# Mutating an antibody Fv against PaaI

The target is hydroxyphenylacetyl-CoA thioesterase PaaI: MFDDDRASRALGIELVETGSGFALARMRITDAMVNGHGIAHGGYIFLLADTTFACACNSHGPTTVAARADITFMRPVRVGDLLVARAEERTRFGRSGIYDVSVHRDDEPIAEFRGHSRTLNGSSENQSEGAKP

The starting Fv, numbered sequentially along each chain: VH: EVQLVQSGAEVKKPGESLKISCKGSGYKFSYNYVGWVRQMPGKGLEWMGYIKPHLSQTRYSEKFKVQVTISADKSISTAYLQWSSLKASDTAMYYCARLRIGSSPVSPFDVWGQGTLVTVSS VL: DIVMTQTPLSLSVTPGQPASISCRSSQSLNPKFRKTPLHWYLQKPGQSPQLLIYEASNRFSGVPDRFSGSGSGTDFTLKISRVEAEDVGVYYCMQSRYGLYTFGQGTKVEIK

In silico complex, binder last:
């Protein structure tokens, strides 16, 4: 669950909304996140997108993990920038899912991310088994 | 000025294909999403889906996701709504509208096209 | 799916008098973020819809101050303090939660 994600909480990633294969999160870029030129390291942007993806794919209930992810960095970001990540389910098929995450600063896209998810079998002790929608 | 200009009215027969267009101007077309909204004669508004033009990525309302195809050509700032085989029940007004997704995760449709009337009758 | 229910579906108003339109959602629209995903549109006769109120209570650019929105949770209201002839048309609420969009059925406002 997001509340137990120590890495995300340590970076100040705030989950804004989740449900129905959708998630929103935000993160402000801090001094600790930038290089000597004041530009944020891409790993922090990746973690924001990855966390948002994880919330979206797990919003259906069953425990679901990342199988593959990729990101395109489109614009540099700097200290004080507020990044908003929006994860949307593209499709589900069997135990797999594809989710797209757009990361914006204001109206400007700064990164685009795609995650491929895999729902785990045998995780029923943490969730009830049921028919999928 | 920000504008969405739609293609003209269409009169079609059941079973024919159709692709209608929505051209955006006065803003960064590829940065903003384009949504499609149906209004059946005498009825209310129904959201059909939207597209992120820079990645040609779509999201559909469950009701419409096998009914229509949404696409875009960002090189000419144009979004499309397409049917492979029209039905009489597709007779409606179709609007495109801009959705600004950025720092506001709950943004409304703020700029609307003039609408395209599609009439499907034998 | 979040269902939006408007009341009344039709309203006939004497010019200069107030009007009030109710919109109820099947699920709470209270945000975890401070932005309420509820908006109001006017479709004048023969025209495209136009945005009036966004995020429950903010007037869109160019919208007269006789229009106001309020509400939270599942209950929202659009008020017109003094209805004018140009206010005739169909009013719609729309919710935008989870990046999905549903409109109310519409409320037709006419001048008596």

All structures and effects on binding here are predictions, not measurements, and may be mistaken.

## Light-chain Lys32Phe

What does replacing this CDR-L1 lysine with phenylalanine do?

Prediction: The design ranks far worse than the start, our initial reference. Lys32 only grazes target Val16, and the mutant cannot be placed reliably, so contacts leave the drop unexplained.

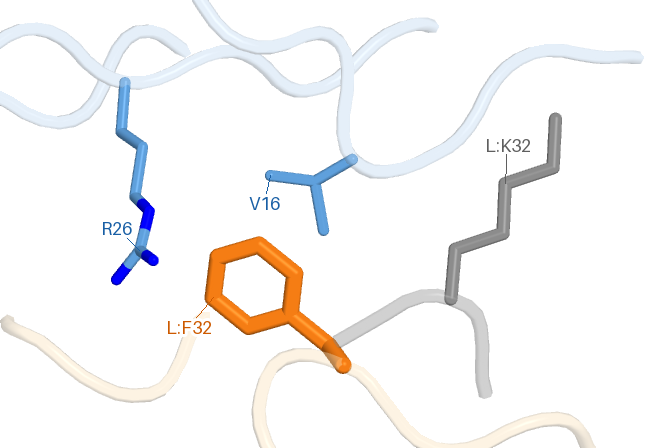
Light-chain Lys32Phe is overlaid on the reference pose near target Val16 and Arg26, with the old side chain gray, the new orange and the target blue. Here and below, any dashes link polar atoms that lie close in one sampled model; the text goes by what most predictions agree on, which may be fewer bonds.

## Heavy-chain Tyr31Asp and Ser103Arg

How do new charges in CDR-H1 and CDR-H3 fare together?

Prediction: The pair is strongly deleterious in the model. In the reference, Tyr31 hydrogen-bonds to target Arg75 and rests against Glu108 and Pro109, while Ser103 skims target Val84 and Asp106. No dependable pose emerges, and this design cannot separate the two mutations.

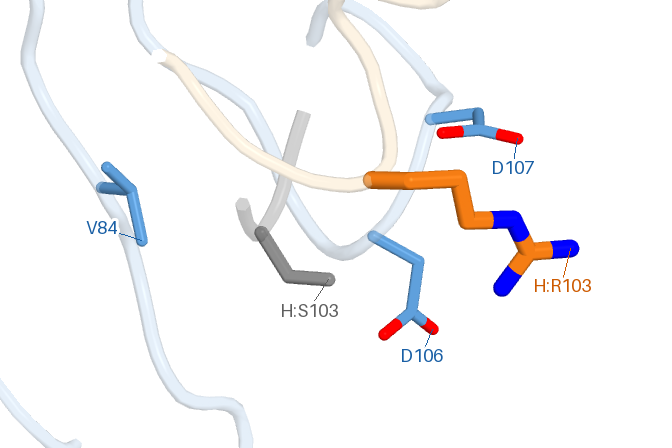
Heavy-chain Ser103Arg is overlaid on the reference pose beside target Val84, Asp106 and Asp107.

## Heavy-chain Tyr31Asp

What about the CDR-H1 aspartate alone?

Prediction: It ranks far worse too, again without a reliable pose. Aspartate removes the ring and probably brings an unwelcome negative charge near target Asp107 and Glu108.

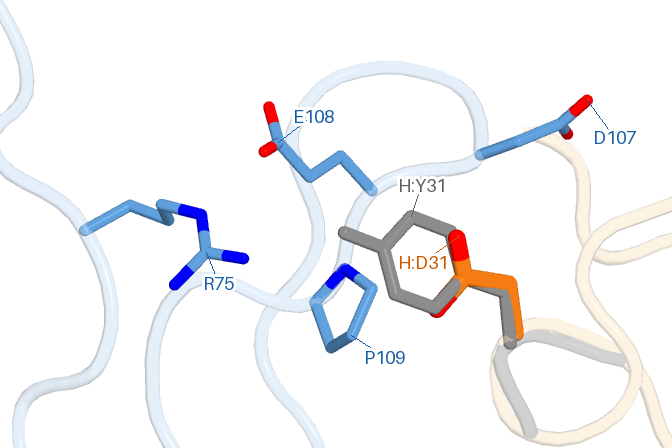
Heavy-chain Tyr31Asp is overlaid on the reference pose near target Arg75, Asp107, Glu108 and Pro109.

## Heavy-chain Tyr50Phe

What follows from removing this CDR-H2 hydroxyl?

Prediction: The design ranks worse. Tyr50 hydrogen-bonds to target strand residues Arg86 and Glu88 and leans on the latter. The mutant's placement is uncertain, but since phenylalanine keeps the ring, the hydroxyl's bonds probably matter.

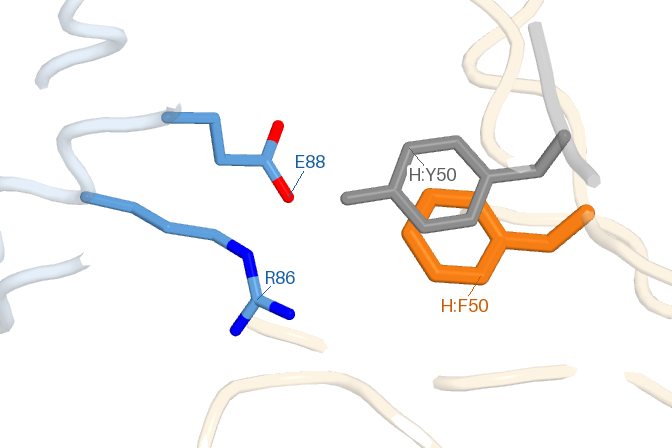
Heavy-chain Tyr50Phe appears with target Arg86 and Glu88.

## Light-chain Arg97Phe

Can phenylalanine stand in for this CDR-L3 arginine?

Prediction: The mutation is expected to be strongly deleterious. Arg97 lies against target Glu17 and forms a salt bridge with it. A neutral ring cannot supply that pairing, which may explain why no convincing pose is found.

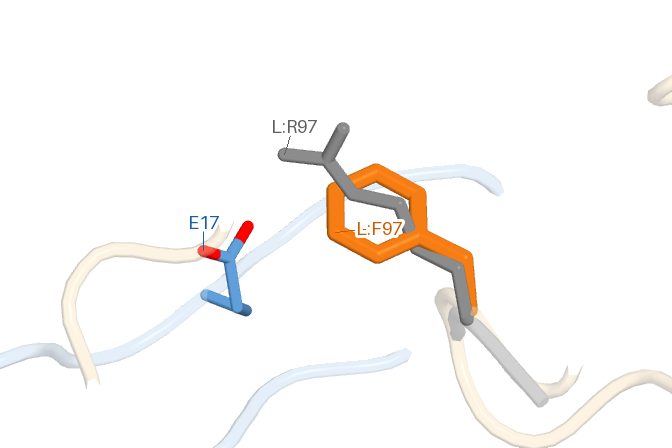
Light-chain Arg97Phe appears beside target Glu17.

## Heavy-chain Ser107Leu

How does a larger, nonpolar side chain fare at this CDR-H3 position?

Prediction: The design ranks better and becomes the reference. Neither residue contacts the target consistently, so the effect may come through loop shape. Elsewhere, heavy-chain Tyr31 and Ser104 gain hydrogen bonds to target Glu108 and Arg26, respectively, while heavy-chain Lys52 loses its salt bridge to target Glu88.

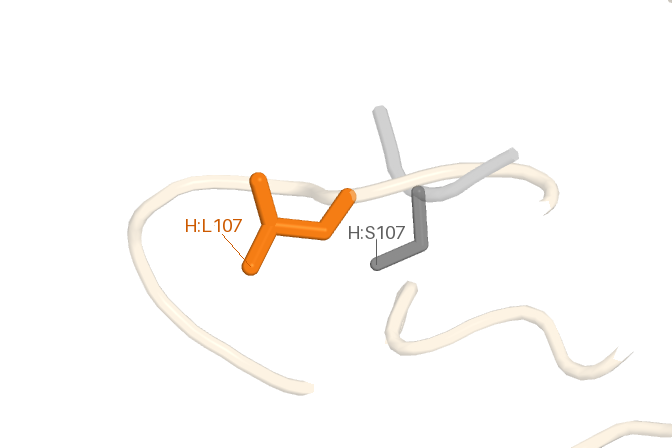
Heavy-chain Ser107Leu is shown with no target residue near enough to draw.

## Heavy-chain Tyr50Ile and Leu55Phe

What if CDR-H2 loses one ring and gains another?

Prediction: This design ranks far worse. It has no trustworthy pose. Isoleucine cannot reproduce Tyr50's hydrogen bonds to target Arg86 and Glu88, and phenylalanine may crowd target Glu112, where Leu55 rests. Either could be responsible.

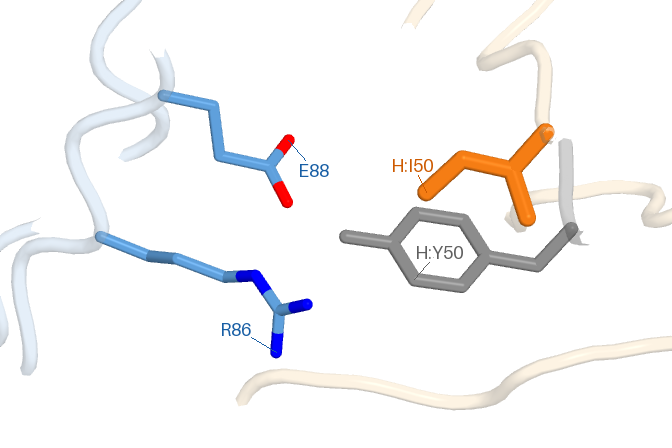
Heavy-chain Tyr50Ile appears with target Arg86 and Glu88.

## Light-chain Phe33Ile

How does isoleucine compare with this CDR-L1 ring?

Prediction: The ranking hardly moves, and the reference stays. Phe33 contacts target Leu15 and Val16, whereas isoleucine keeps only Val16. Heavy-chain Lys52 also gains a hydrogen bond to target His104. A smaller hydrophobic group seems sufficient against this nonpolar stretch.

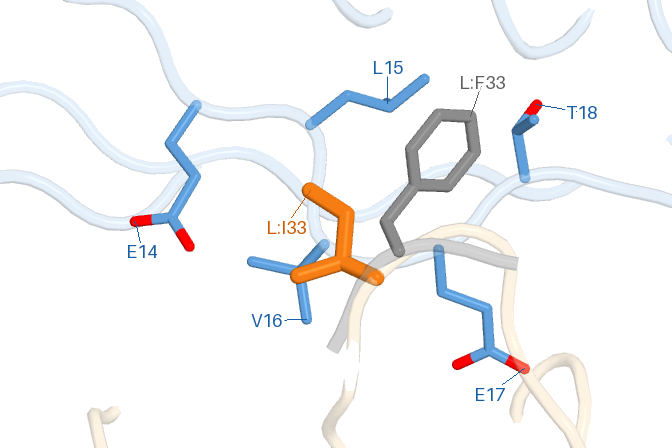
Light-chain Phe33Ile is shown along target Glu14 through Thr18.

## Heavy-chain Gly102Arg

What happens when this CDR-H3 glycine becomes arginine?

Prediction: The design ranks worse. Glycine brushes target Val84, His104 and Asp106, while arginine forms a salt bridge with Asp107. Other contacts appear too, but heavy-chain Ile101 loses its packing against target Arg86, and heavy-chain Ser104 its hydrogen bond to target Arg26. Rearranging the loop may cost more than the bridge returns.

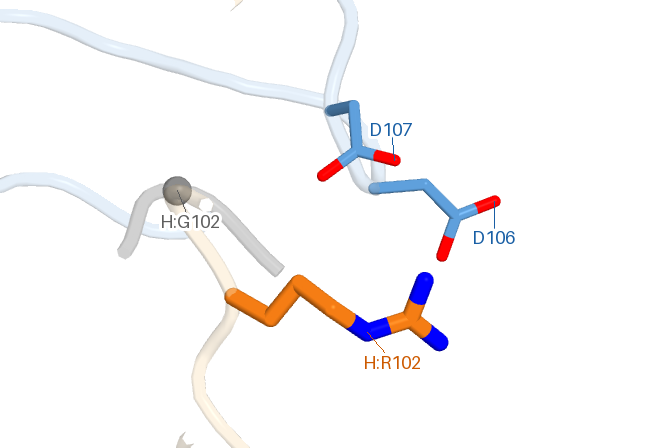
Heavy-chain Gly102Arg appears near target Asp106 and Asp107, with the reference overlaid on the new pose.

## Heavy-chain Asn32His and light-chain Tyr98Gly

What comes of enlarging a CDR-H1 side chain while removing one in CDR-L3?

Prediction: The combination is predicted to be deleterious. His32 settles against target Asp107, which asparagine only grazes. Gly98 keeps the backbone hydrogen bond to target Glu17 but loses tyrosine's packing across Glu17 through Ser20 and Phe22. Heavy-chain Tyr50 also loses its bond to target Arg86. The missing ring is a plausible cause, though neither mutation is tested alone.

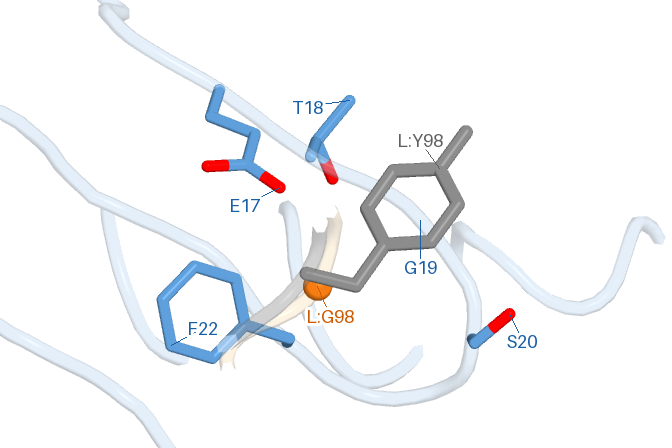
Light-chain Tyr98Gly appears with target Glu17, Thr18, Gly19, Ser20 and Phe22.

## Heavy-chain Gln57Thr

Does shortening this polar CDR-H2 residue matter?

Prediction: The mutation is predicted to be neutral and is not kept. Gln57 packs against and hydrogen-bonds to target Asp100, whereas threonine scarcely reaches it or Arg90. That bond appears dispensable.

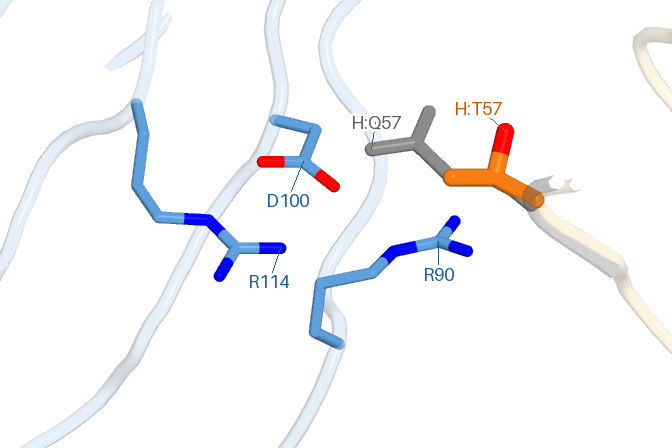
Heavy-chain Gln57Thr is shown with target Arg90, Asp100 and Arg114.

## Heavy-chain Tyr31Val

How does valine fare in place of this CDR-H1 tyrosine?

Prediction: It ranks worse. In the current reference, Tyr31 lies across target Asp107, Glu108 and Pro109 and hydrogen-bonds to Glu108. Valine retains only Pro109, and probably suits this acidic patch poorly because its side chain donates no hydrogen bond.

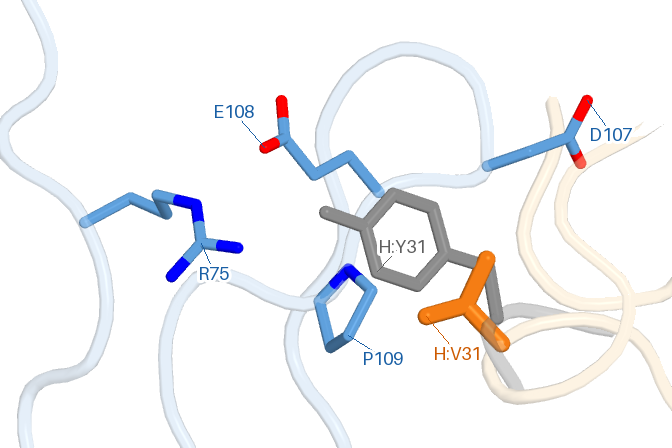
Heavy-chain Tyr31Val appears with target Arg75, Asp107, Glu108 and Pro109.

## Light-chain Arg34Gly

What is the effect of removing this CDR-L1 side chain?

Prediction: The design ranks about level, leaving the reference unchanged. Arg34 forms a salt bridge with target Glu14 but sits near positive Arg26, which glycine merely brushes. Losing both attraction and repulsion may roughly cancel.

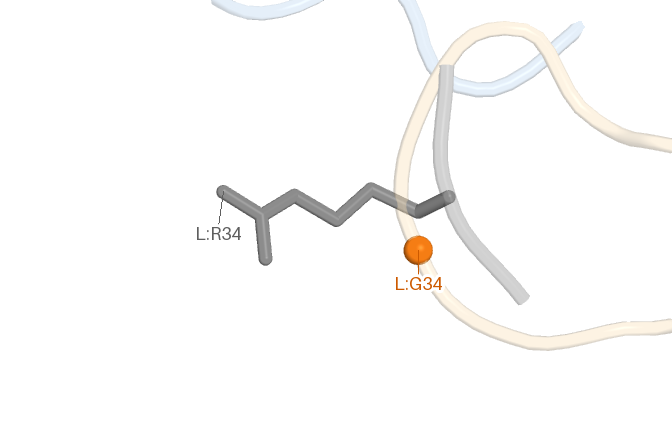
Light-chain Arg34Gly is shown with the reference overlaid on the new pose and no target residue near enough to draw.

## Heavy-chain Tyr31Asn and Leu55Thr

How do smaller polar residues in CDR-H1 and CDR-H2 fare?

Prediction: The pair is predicted to be beneficial, and this design becomes the reference. Asn31 keeps contact with target Asp107 but gives up Glu108 and Pro109. Thr55 rests on target Glu112, as leucine does, and heavy-chain Arg59 gains packing against target Glu88. Neutral hydrogen-bond donors may suit these acidic surroundings, but neither mutation can be credited alone.

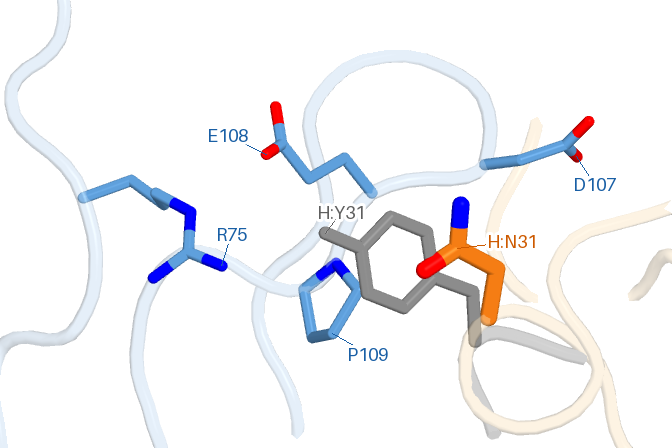
Heavy-chain Tyr31Asn appears with target Arg75, Asp107, Glu108 and Pro109.

## Heavy-chain Ile101Val and Val106Phe

What if one hydrophobic CDR-H3 residue shrinks and another grows?

Prediction: The ranking is essentially unchanged, so the reference stands. Val101 still lies against target Arg86 but lacks isoleucine's backbone hydrogen bond to it. Position 106 trades a glancing contact with target Leu24 for one with Arg86, suggesting the added bulk finds little to grip. Light-chain Arg34 loses its bridge to target Glu14.

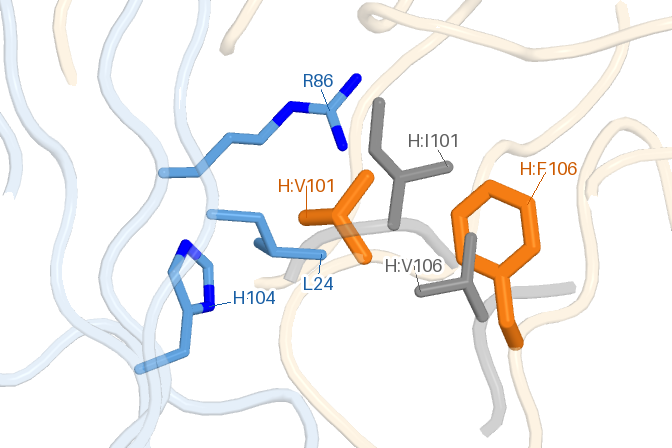
Heavy-chain Ile101Val and Val106Phe appear with target Leu24, Arg86 and His104.

## Heavy-chain Tyr31Asn, Leu55Thr and Ser107Leu together

The best design carries these three mutations and ranks far better than the start, with a moderately confident predicted interface.

Its sequence: VH: EVQLVQSGAEVKKPGESLKISCKGSGYKFSNNYVGWVRQMPGKGLEWMGYIKPHTSQTRYSEKFKVQVTISADKSISTAYLQWSSLKASDTAMYYCARLRIGSSPVLPFDVWGQGTLVTVSS VL: DIVMTQTPLSLSVTPGQPASISCRSSQSLNPKFRKTPLHWYLQKPGQSPQLLIYEASNRFSGVPDRFSGSGSGTDFTLKISRVEAEDVGVYYCMQSRYGLYTFGQGTKVEIK

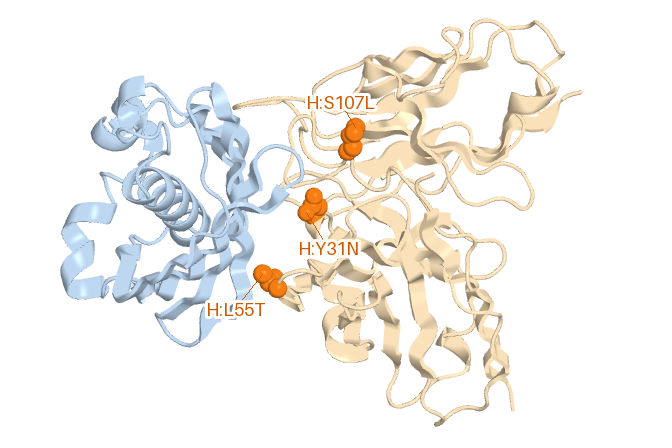
The whole complex shows the target in pale blue, the binder in pale orange and the mutated side chains as orange spheres.

The predictions favor a hydrogen-bonding tyrosine at heavy-chain 50, facing target Arg86 and Glu88, and probably a broad ring at light-chain 98, covering target Glu17 through Ser20 and Phe22. Near the acidic patches, they favor tyrosine or asparagine at heavy-chain 31, the latter tested only with heavy-chain Thr55. In CDR-H3 they prefer glycine at 102 and leucine at 107, perhaps for loop shape. Light-chain 33 and 34 and heavy-chain 57 tolerate the smaller residues tried.

They argue against aspartate or valine at heavy-chain 31 and arginine at heavy-chain 102. They also disfavor phenylalanine in place of light-chain Lys32 or Arg97, although neither positive residue makes a steady target contact in the final model.